# Designing a minibinder against a RelE/ParE family toxin

The target is a type II toxin-antitoxin system RelE/ParE family toxin from Hyphomicrobiaceae.

Target sequence: MSTKLPPLGPKSLRLTHKAEADFDDIIDYIDSEAGDDTAQRFADALDAELAKLALLGHGGVSREALSPGLRLTVFGNYSIYFRLTDDETIIVRILHGARDIAQIPFGDET

Starting minibinder, 77 residues: MKYKVFVEPKKFNRARVHVFAEDKKDMEKIYEKIVEKLQKKKGVEIIAAGADPKEITIRFNLKTDKDVNALELLLNQ

Every structure and every effect on binding here is a computational prediction, not an experimental measurement.

## The target's helical face

The first mutant combines F12D, Y31H and A48E, and it ranks worse than the starting design, our initial baseline. In that design, binder Phe12 packs against target Ile27, Asp36, Ala39 and Gln40. Binder Tyr31 lies on target Leu5, Pro6 and Leu8 and hydrogen-bonds to the Pro6 backbone, while binder Ala48 meets target Leu13. The mutant has no reliable pose. Putting polar or acidic groups against these largely nonpolar patches is a plausible cost, though the three substitutions can't be separated.

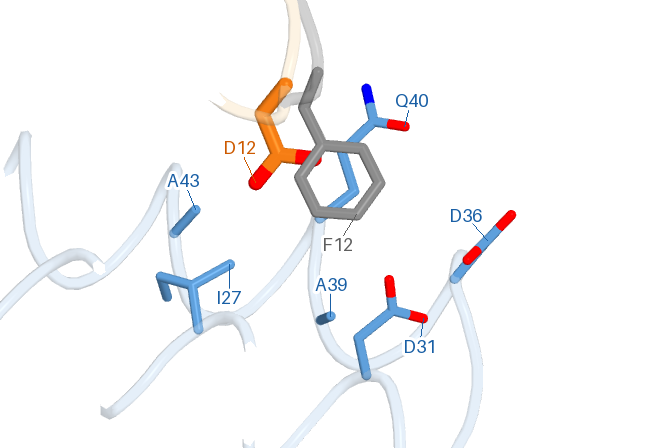
F12D laid onto the baseline pose near target Ile27, Asp36, Ala39 and Gln40, with the old side chain gray, the new one orange and target residues blue. In every panel, a dashed line is a polar contact in that particular model; the description keeps to bonds found in a majority of the models.

With F12G, R16V and R59Y, predicted affinity is lower. Binder Arg16 normally forms salt bridges with target Glu20 and Asp24, and binder Arg59 with Glu20 and Asp47. Valine and tyrosine have no positive charge to offer, and glycine removes the ring at position 12. Any of these losses could be why the model can't place this mutant with confidence.

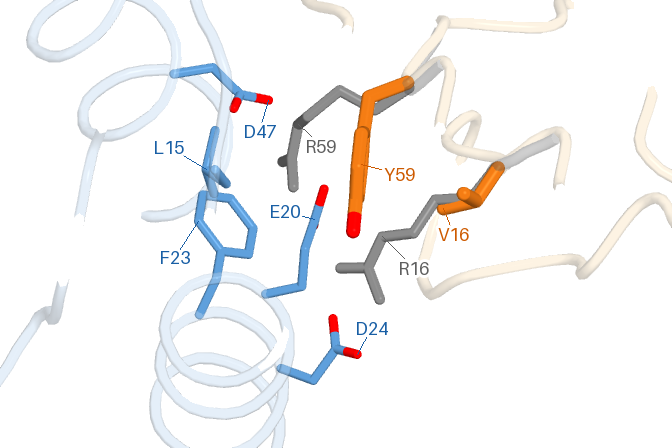
R59Y and R16V superimposed on the baseline pose, with target Leu15, Glu20, Phe23, Asp24 and Asp47.

The pair R14F and R59G is predicted to weaken binding. Binder Arg14 rests on target Ala43 and pairs with Asp44 and Asp47, so the mutant removes both arginines that serve Asp47. No dependable pose emerges, but I suspect this acidic face needs its positive partners. The starting design remains the baseline.

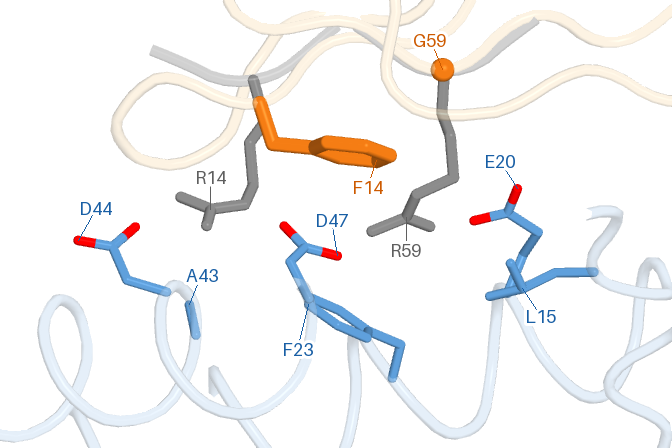
R14F and R59G overlaid on the baseline pose beside target Glu20, Ala43, Asp44 and Asp47.

## Binder loop position 53 and the strands

P53E on its own ranks better and becomes the baseline. Binder Pro53 has no consistent target contact, and the glutamate only grazes Met1 and Thr110, the two ends of the target chain. Elsewhere, binder Arg59 gains packing against target Phe23. Replacing proline may let the loop settle differently, but such light contacts don't really explain the gain.

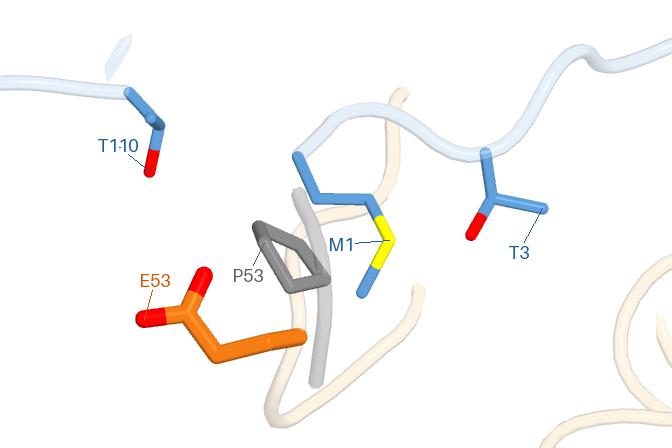
P53E with target Met1, Thr3 and Thr110.

Adding K10H and I46L is predicted to be severely damaging. In the baseline, binder Lys10 makes a salt bridge with target Asp24, and binder Ile46 packs on target Leu8. Histidine is shorter than lysine and mostly uncharged at neutral pH, while leucine keeps the hydrophobicity of isoleucine but changes its shape. The lost charge is my first guess, although without a trustworthy pose either could be responsible.

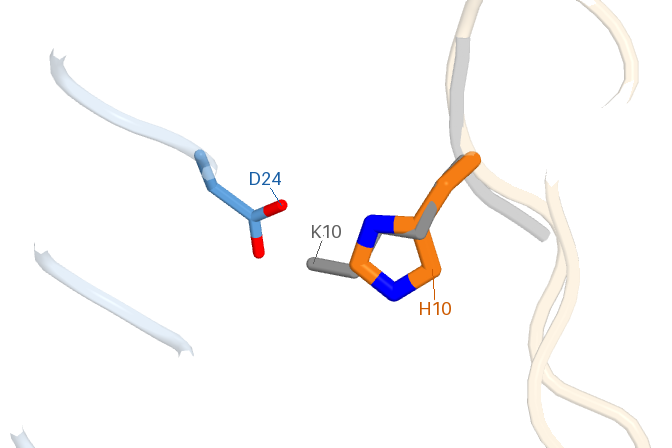
K10H next to target Asp24.

E53L alone gives lower predicted affinity. The binder glutamate it replaces hardly touches the target, and the mutant's placement is uncertain, so the contacts offer little explanation. Since glutamate outranks both proline and leucine, this loop position may prefer a polar, well-solvated side chain.

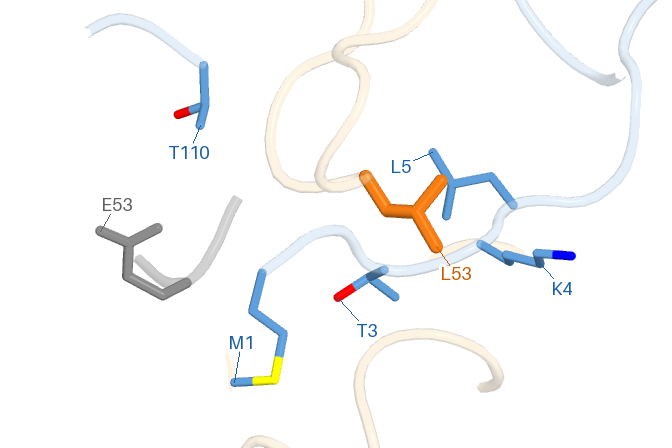
E53L placed on the baseline pose, with target Met1, Thr3, Lys4, Leu5 and Thr110.

When A49V accompanies E53L, the mutant ranks far worse than the baseline. Binder Ala49 pairs backbone to backbone with target Leu13, joining binder strand 3 to a target strand. The drop exceeds that of E53L alone, which suggests that valine adds a cost of its own. Branching so close to the backbone might crowd the pairing, but there is no reliable pose to check.

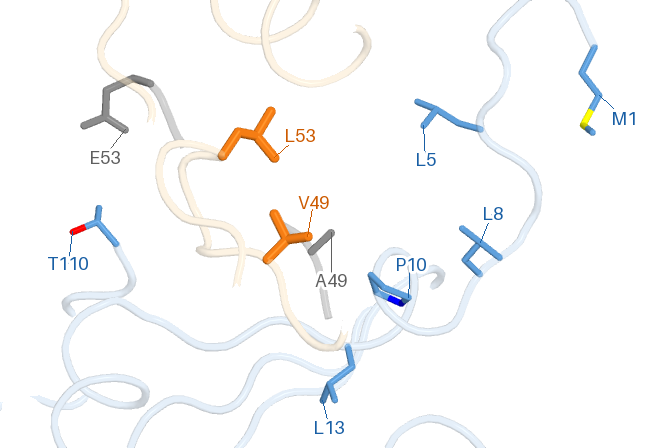
A49V and E53L among target Met1, Leu5, Leu8, Pro10, Leu13 and Thr110.

R16Q with E55F is predicted to weaken binding greatly. Glutamine can hydrogen-bond, but it can't reproduce the salt bridges from binder Arg16 to target Glu20 and Asp24. At the same time, a bulky ring replaces binder Glu55, which sits against target His17. The binding mode becomes uncertain, and both mutants lacking Arg16 have now lost ground, each with other changes alongside.

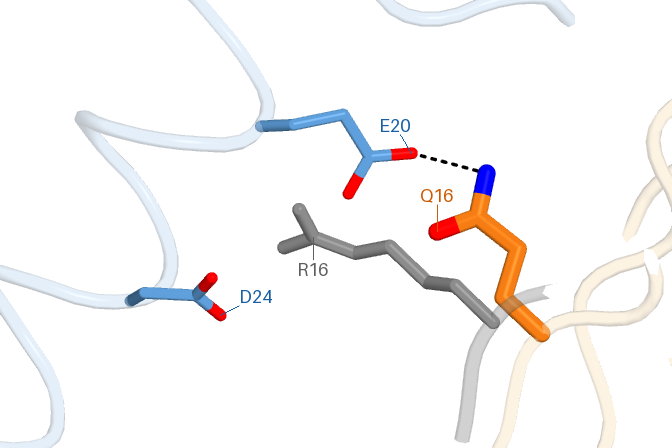
R16Q facing target Glu20 and Asp24.

Predicted affinity is much lower for K10R, F12E and E53T together, again with no well-defined pose. Arginine preserves the charge that binder Lys10 presents to target Asp24, and threonine replaces a glutamate that makes little contact. F12E looks the likeliest culprit, since it swaps a packing ring for a negative charge near target Asp36, but this mutant doesn't isolate it.

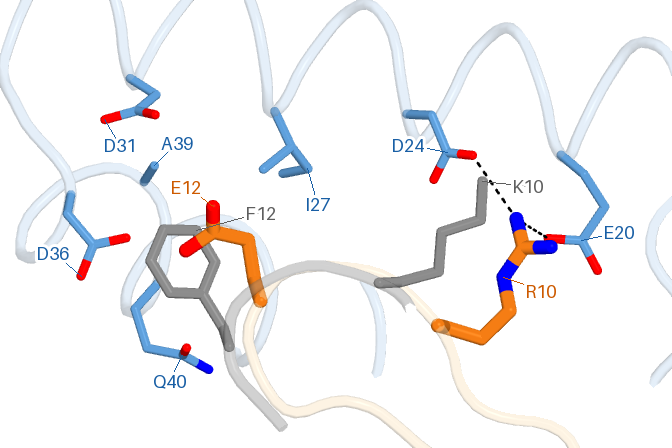
F12E and K10R with target Asp24, Ile27, Asp31, Asp36, Ala39 and Gln40.

## Binder strand 3 and the salt bridges

The single substitution G50P ranks far worse. Binder Gly50 only brushes target Leu5 and Arg14, but it directly follows Ala49, which pairs with the target strand. Proline lacks a backbone NH and restricts the chain's geometry, so it probably distorts this edge of the sheet. The model finds no convincing pose for it.

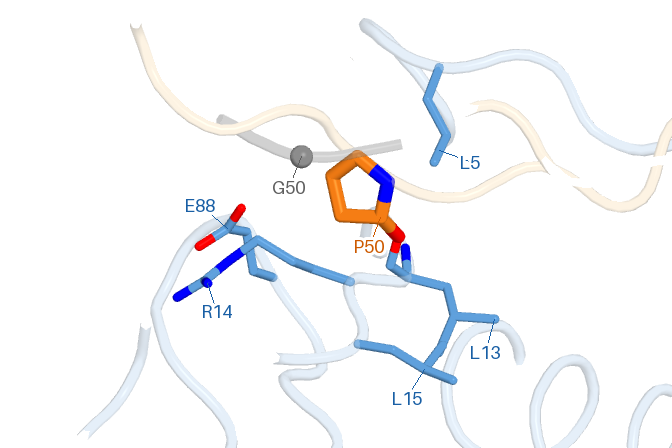
G50P beside target Leu5, Leu13, Arg14, Leu15 and Glu88.

K11Y plus R14V is predicted to be highly damaging. Binder Lys11 forms salt bridges with target Asp28 and Asp31. Binder Arg14 does the same with Asp44 and Asp47, and in this baseline it also hydrogen-bonds to the backbone of target Ala43. The mutant can't be positioned confidently, presumably because neutral side chains leave those aspartates without their partners.

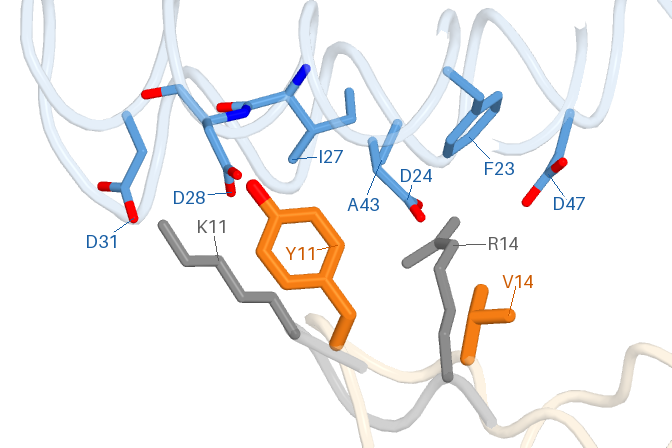
K11Y and R14V mapped onto the baseline pose, with target Asp28, Asp31, Ala43 and Asp47.

Combining I47S, D52S and R59L lowers predicted affinity. Binder Ile47 makes only glancing contact with target Leu13 and Asp47, while binder Asp52 hydrogen-bonds to target His17 and packs on Thr110. Binder Arg59 packs against target Leu15, Glu20 and Phe23 and forms salt bridges with Glu20 and Asp47. Leucine might supply some packing but none of the charge, though the pose is too uncertain to tell. The baseline still carries only P53E.

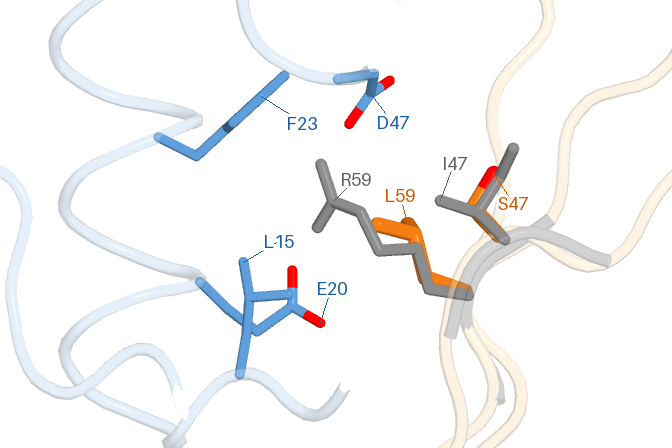
R59L and I47S set on the baseline pose near target Leu15, Glu20, Phe23 and Asp47.

## Binder helix 1 and the target's N-terminal segment

Q39R together with I56G ranks far better, and both are carried into the new baseline. Gln39, on binder helix 1, has no lasting target contact, whereas the longer arginine reaches the backbone of target Leu8 and hydrogen-bonds to it. Binder position 56 stays clear of the target as either isoleucine or glycine.

Nearby, binder Arg59 trades its packing on target Leu15 for a hydrogen bond to that residue's backbone. It also packs on and hydrogen-bonds to target His17, which binder Asp52 and Glu55 release. The gain could come from the new anchor, from this rearrangement, or from both.

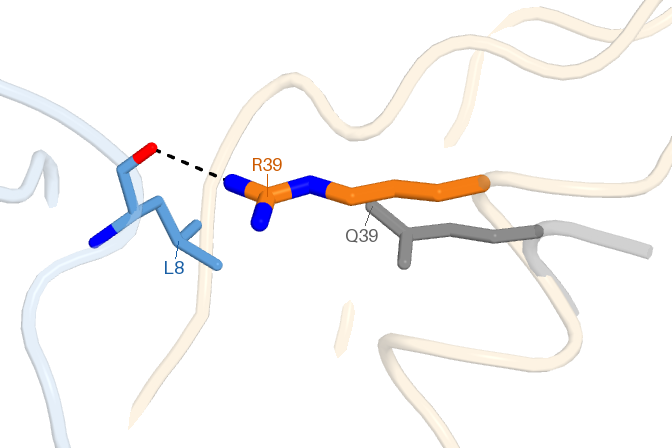
Q39R alongside target Leu8.

With I47F and A48N, predicted affinity is much lower, despite several new contacts. Binder Phe47 packs on target Leu13, which the isoleucine only skims. Binder Asn48 gives up alanine's packing on Leu13 and pairs with its backbone instead, also hydrogen-bonding to target Glu20 and the Leu15 backbone and packing on Leu15.

However, binder Ala49 loses its own pairing with Leu13, and target Pro6 loses the hydrogen bond from binder Tyr31 and the packing from binder Glu32. I read this as the strand slipping out of register and disturbing the helix contacts. New hydrogen bonds can cost more than they return.

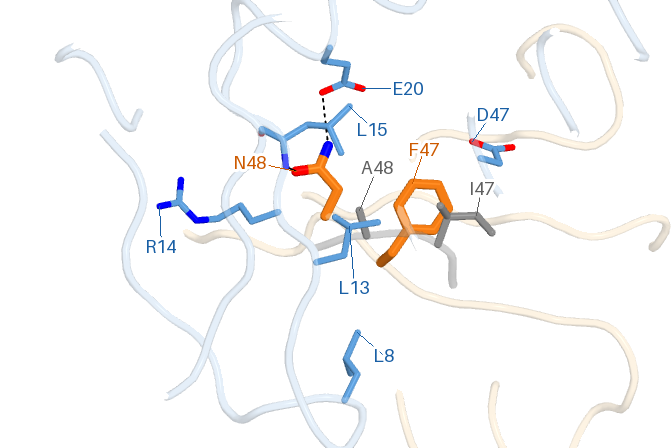
A48N and I47F with target Leu8, Leu13, Arg14, Leu15, Glu20 and Asp47.

The I46V and R59A mutant ranks far worse. Binder Val46 still packs on target Leu8, as the isoleucine does. Binder Ala59, by contrast, has no steady contact at all. Gone are the arginine's salt bridge with target Glu20, its packing on His17 and Glu20, and its hydrogen bonds to His17 and the backbones of Leu15 and Thr110. That points to R59A as the main cost, consistent with the other mutants lacking Arg59, though the smaller valine may contribute.

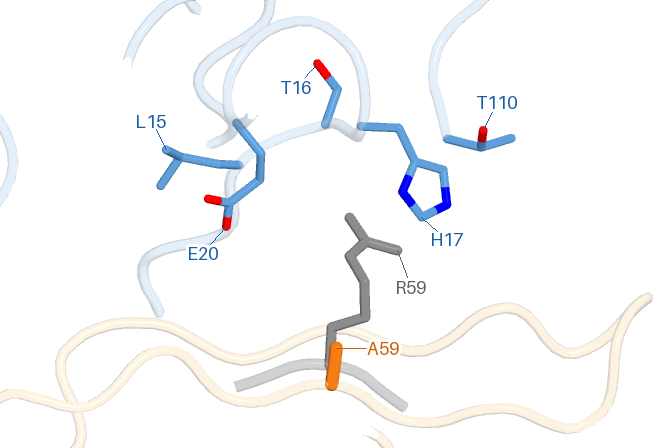
R59A with target Leu15, Thr16, His17, Glu20 and Thr110.

E28R, E32V and A51Y are jointly predicted to strengthen binding, so all three join the baseline. Binder Glu28 barely reaches target Pro6, but Arg28 packs on it and hydrogen-bonds to the backbone of target Lys4. Binder Val32 has less contact with Pro6 than the glutamate it replaces. On binder strand 3, Tyr51 keeps alanine's contact with target Leu5 and extends to target Arg14, and binder Ala49 gains backbone pairing with target Leu15. Broader coverage and a longer strand pairing are plausible reasons, with the credit undivided.

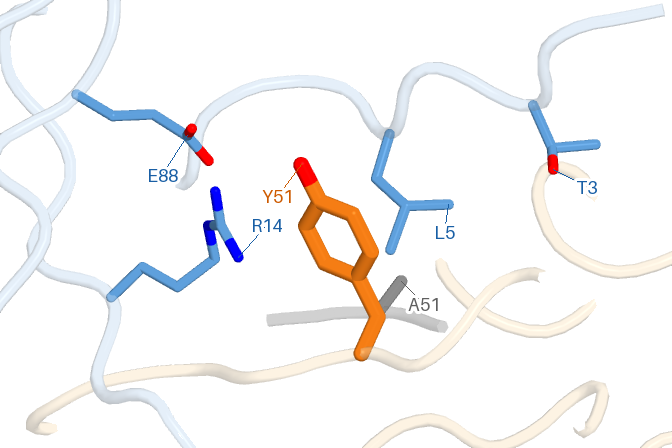
A51Y among target Thr3, Leu5, Arg14 and Glu88.

A49Q with L74D is predicted to be advantageous, and both are kept. Binder Gln49 makes the same contacts as alanine, packing on target Leu8 and pairing with the Leu13 and Leu15 backbones. Position 74, on binder helix 2, has no steady target contact before or after. The visible addition is a hydrogen bond from binder Tyr51 to target Glu88, so any benefit from either substitution seems indirect. Glutamine's fit also suggests that the earlier trouble with valine concerns shape more than size.

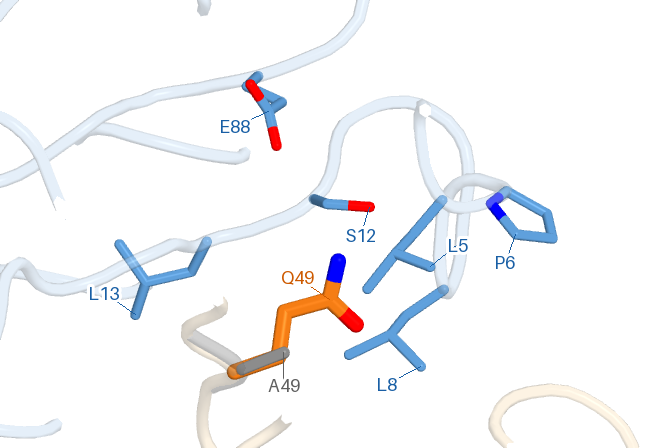
A49Q with target Leu5, Pro6, Leu8, Ser12, Leu13 and Glu88.

## What this target wants from a binder

That last mutant is the best design overall. It ranks far better than the start, has a confidently modelled interface, and carries E28R, E32V, Q39R, A49Q, A51Y, P53E, I56G and L74D.

Final sequence: MKYKVFVEPKKFNRARVHVFAEDKKDMRKIYVKIVEKLRKKKGVEIIAQGYDEKEGTIRFNLKTDKDVNALELDLNQ

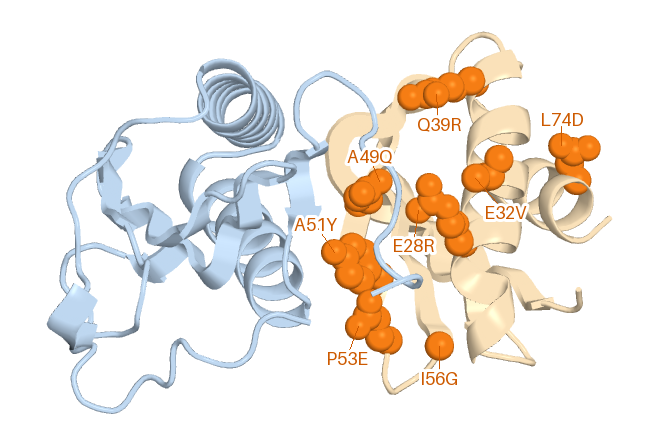
The whole final complex, with the target pale blue, the binder pale orange and side chains that differ from the start as orange spheres.

On the target's acidic helical face, the predictions favor long, positively charged side chains. Binder Lys10 serves target Asp24, Lys11 serves Asp28 and Asp31, Arg14 serves Asp44 and Asp47, and Arg16 serves Glu20 and Asp24. Binder Arg59 ties together target Leu15, His17, Glu20 and Thr110, and binder Lys63 adds a salt bridge to Asp44. Among these charges, binder Phe12 provides an aromatic ring for the patch around target Ile27 and Ala39.

Along the target's N-terminal segment, the models favor backbone recognition supported by nonpolar packing. Binder position 49 pairs with target Leu13 and Leu15 and accepts alanine or glutamine, flanked by a small Ala48 and by Gly50. Binder Tyr31, Val35, Ile46 and Tyr51 cover target Leu5, Pro6 and Leu8, while binder Arg28 and Arg39 reach the target backbone. Glutamate is the preferred residue tried at binder position 53, and it ends up hydrogen-bonding to target Thr3.

The predictions argue against proline at binder position 50, leucine at 53 and probably valine at 49. They also disfavor neutralizing the basic residues, replacing Phe12 with an acid or glycine, and enlarging positions 47 and 48 together. Most of that evidence comes from combined substitutions, so the overall pattern is firmer than the verdict on any one position.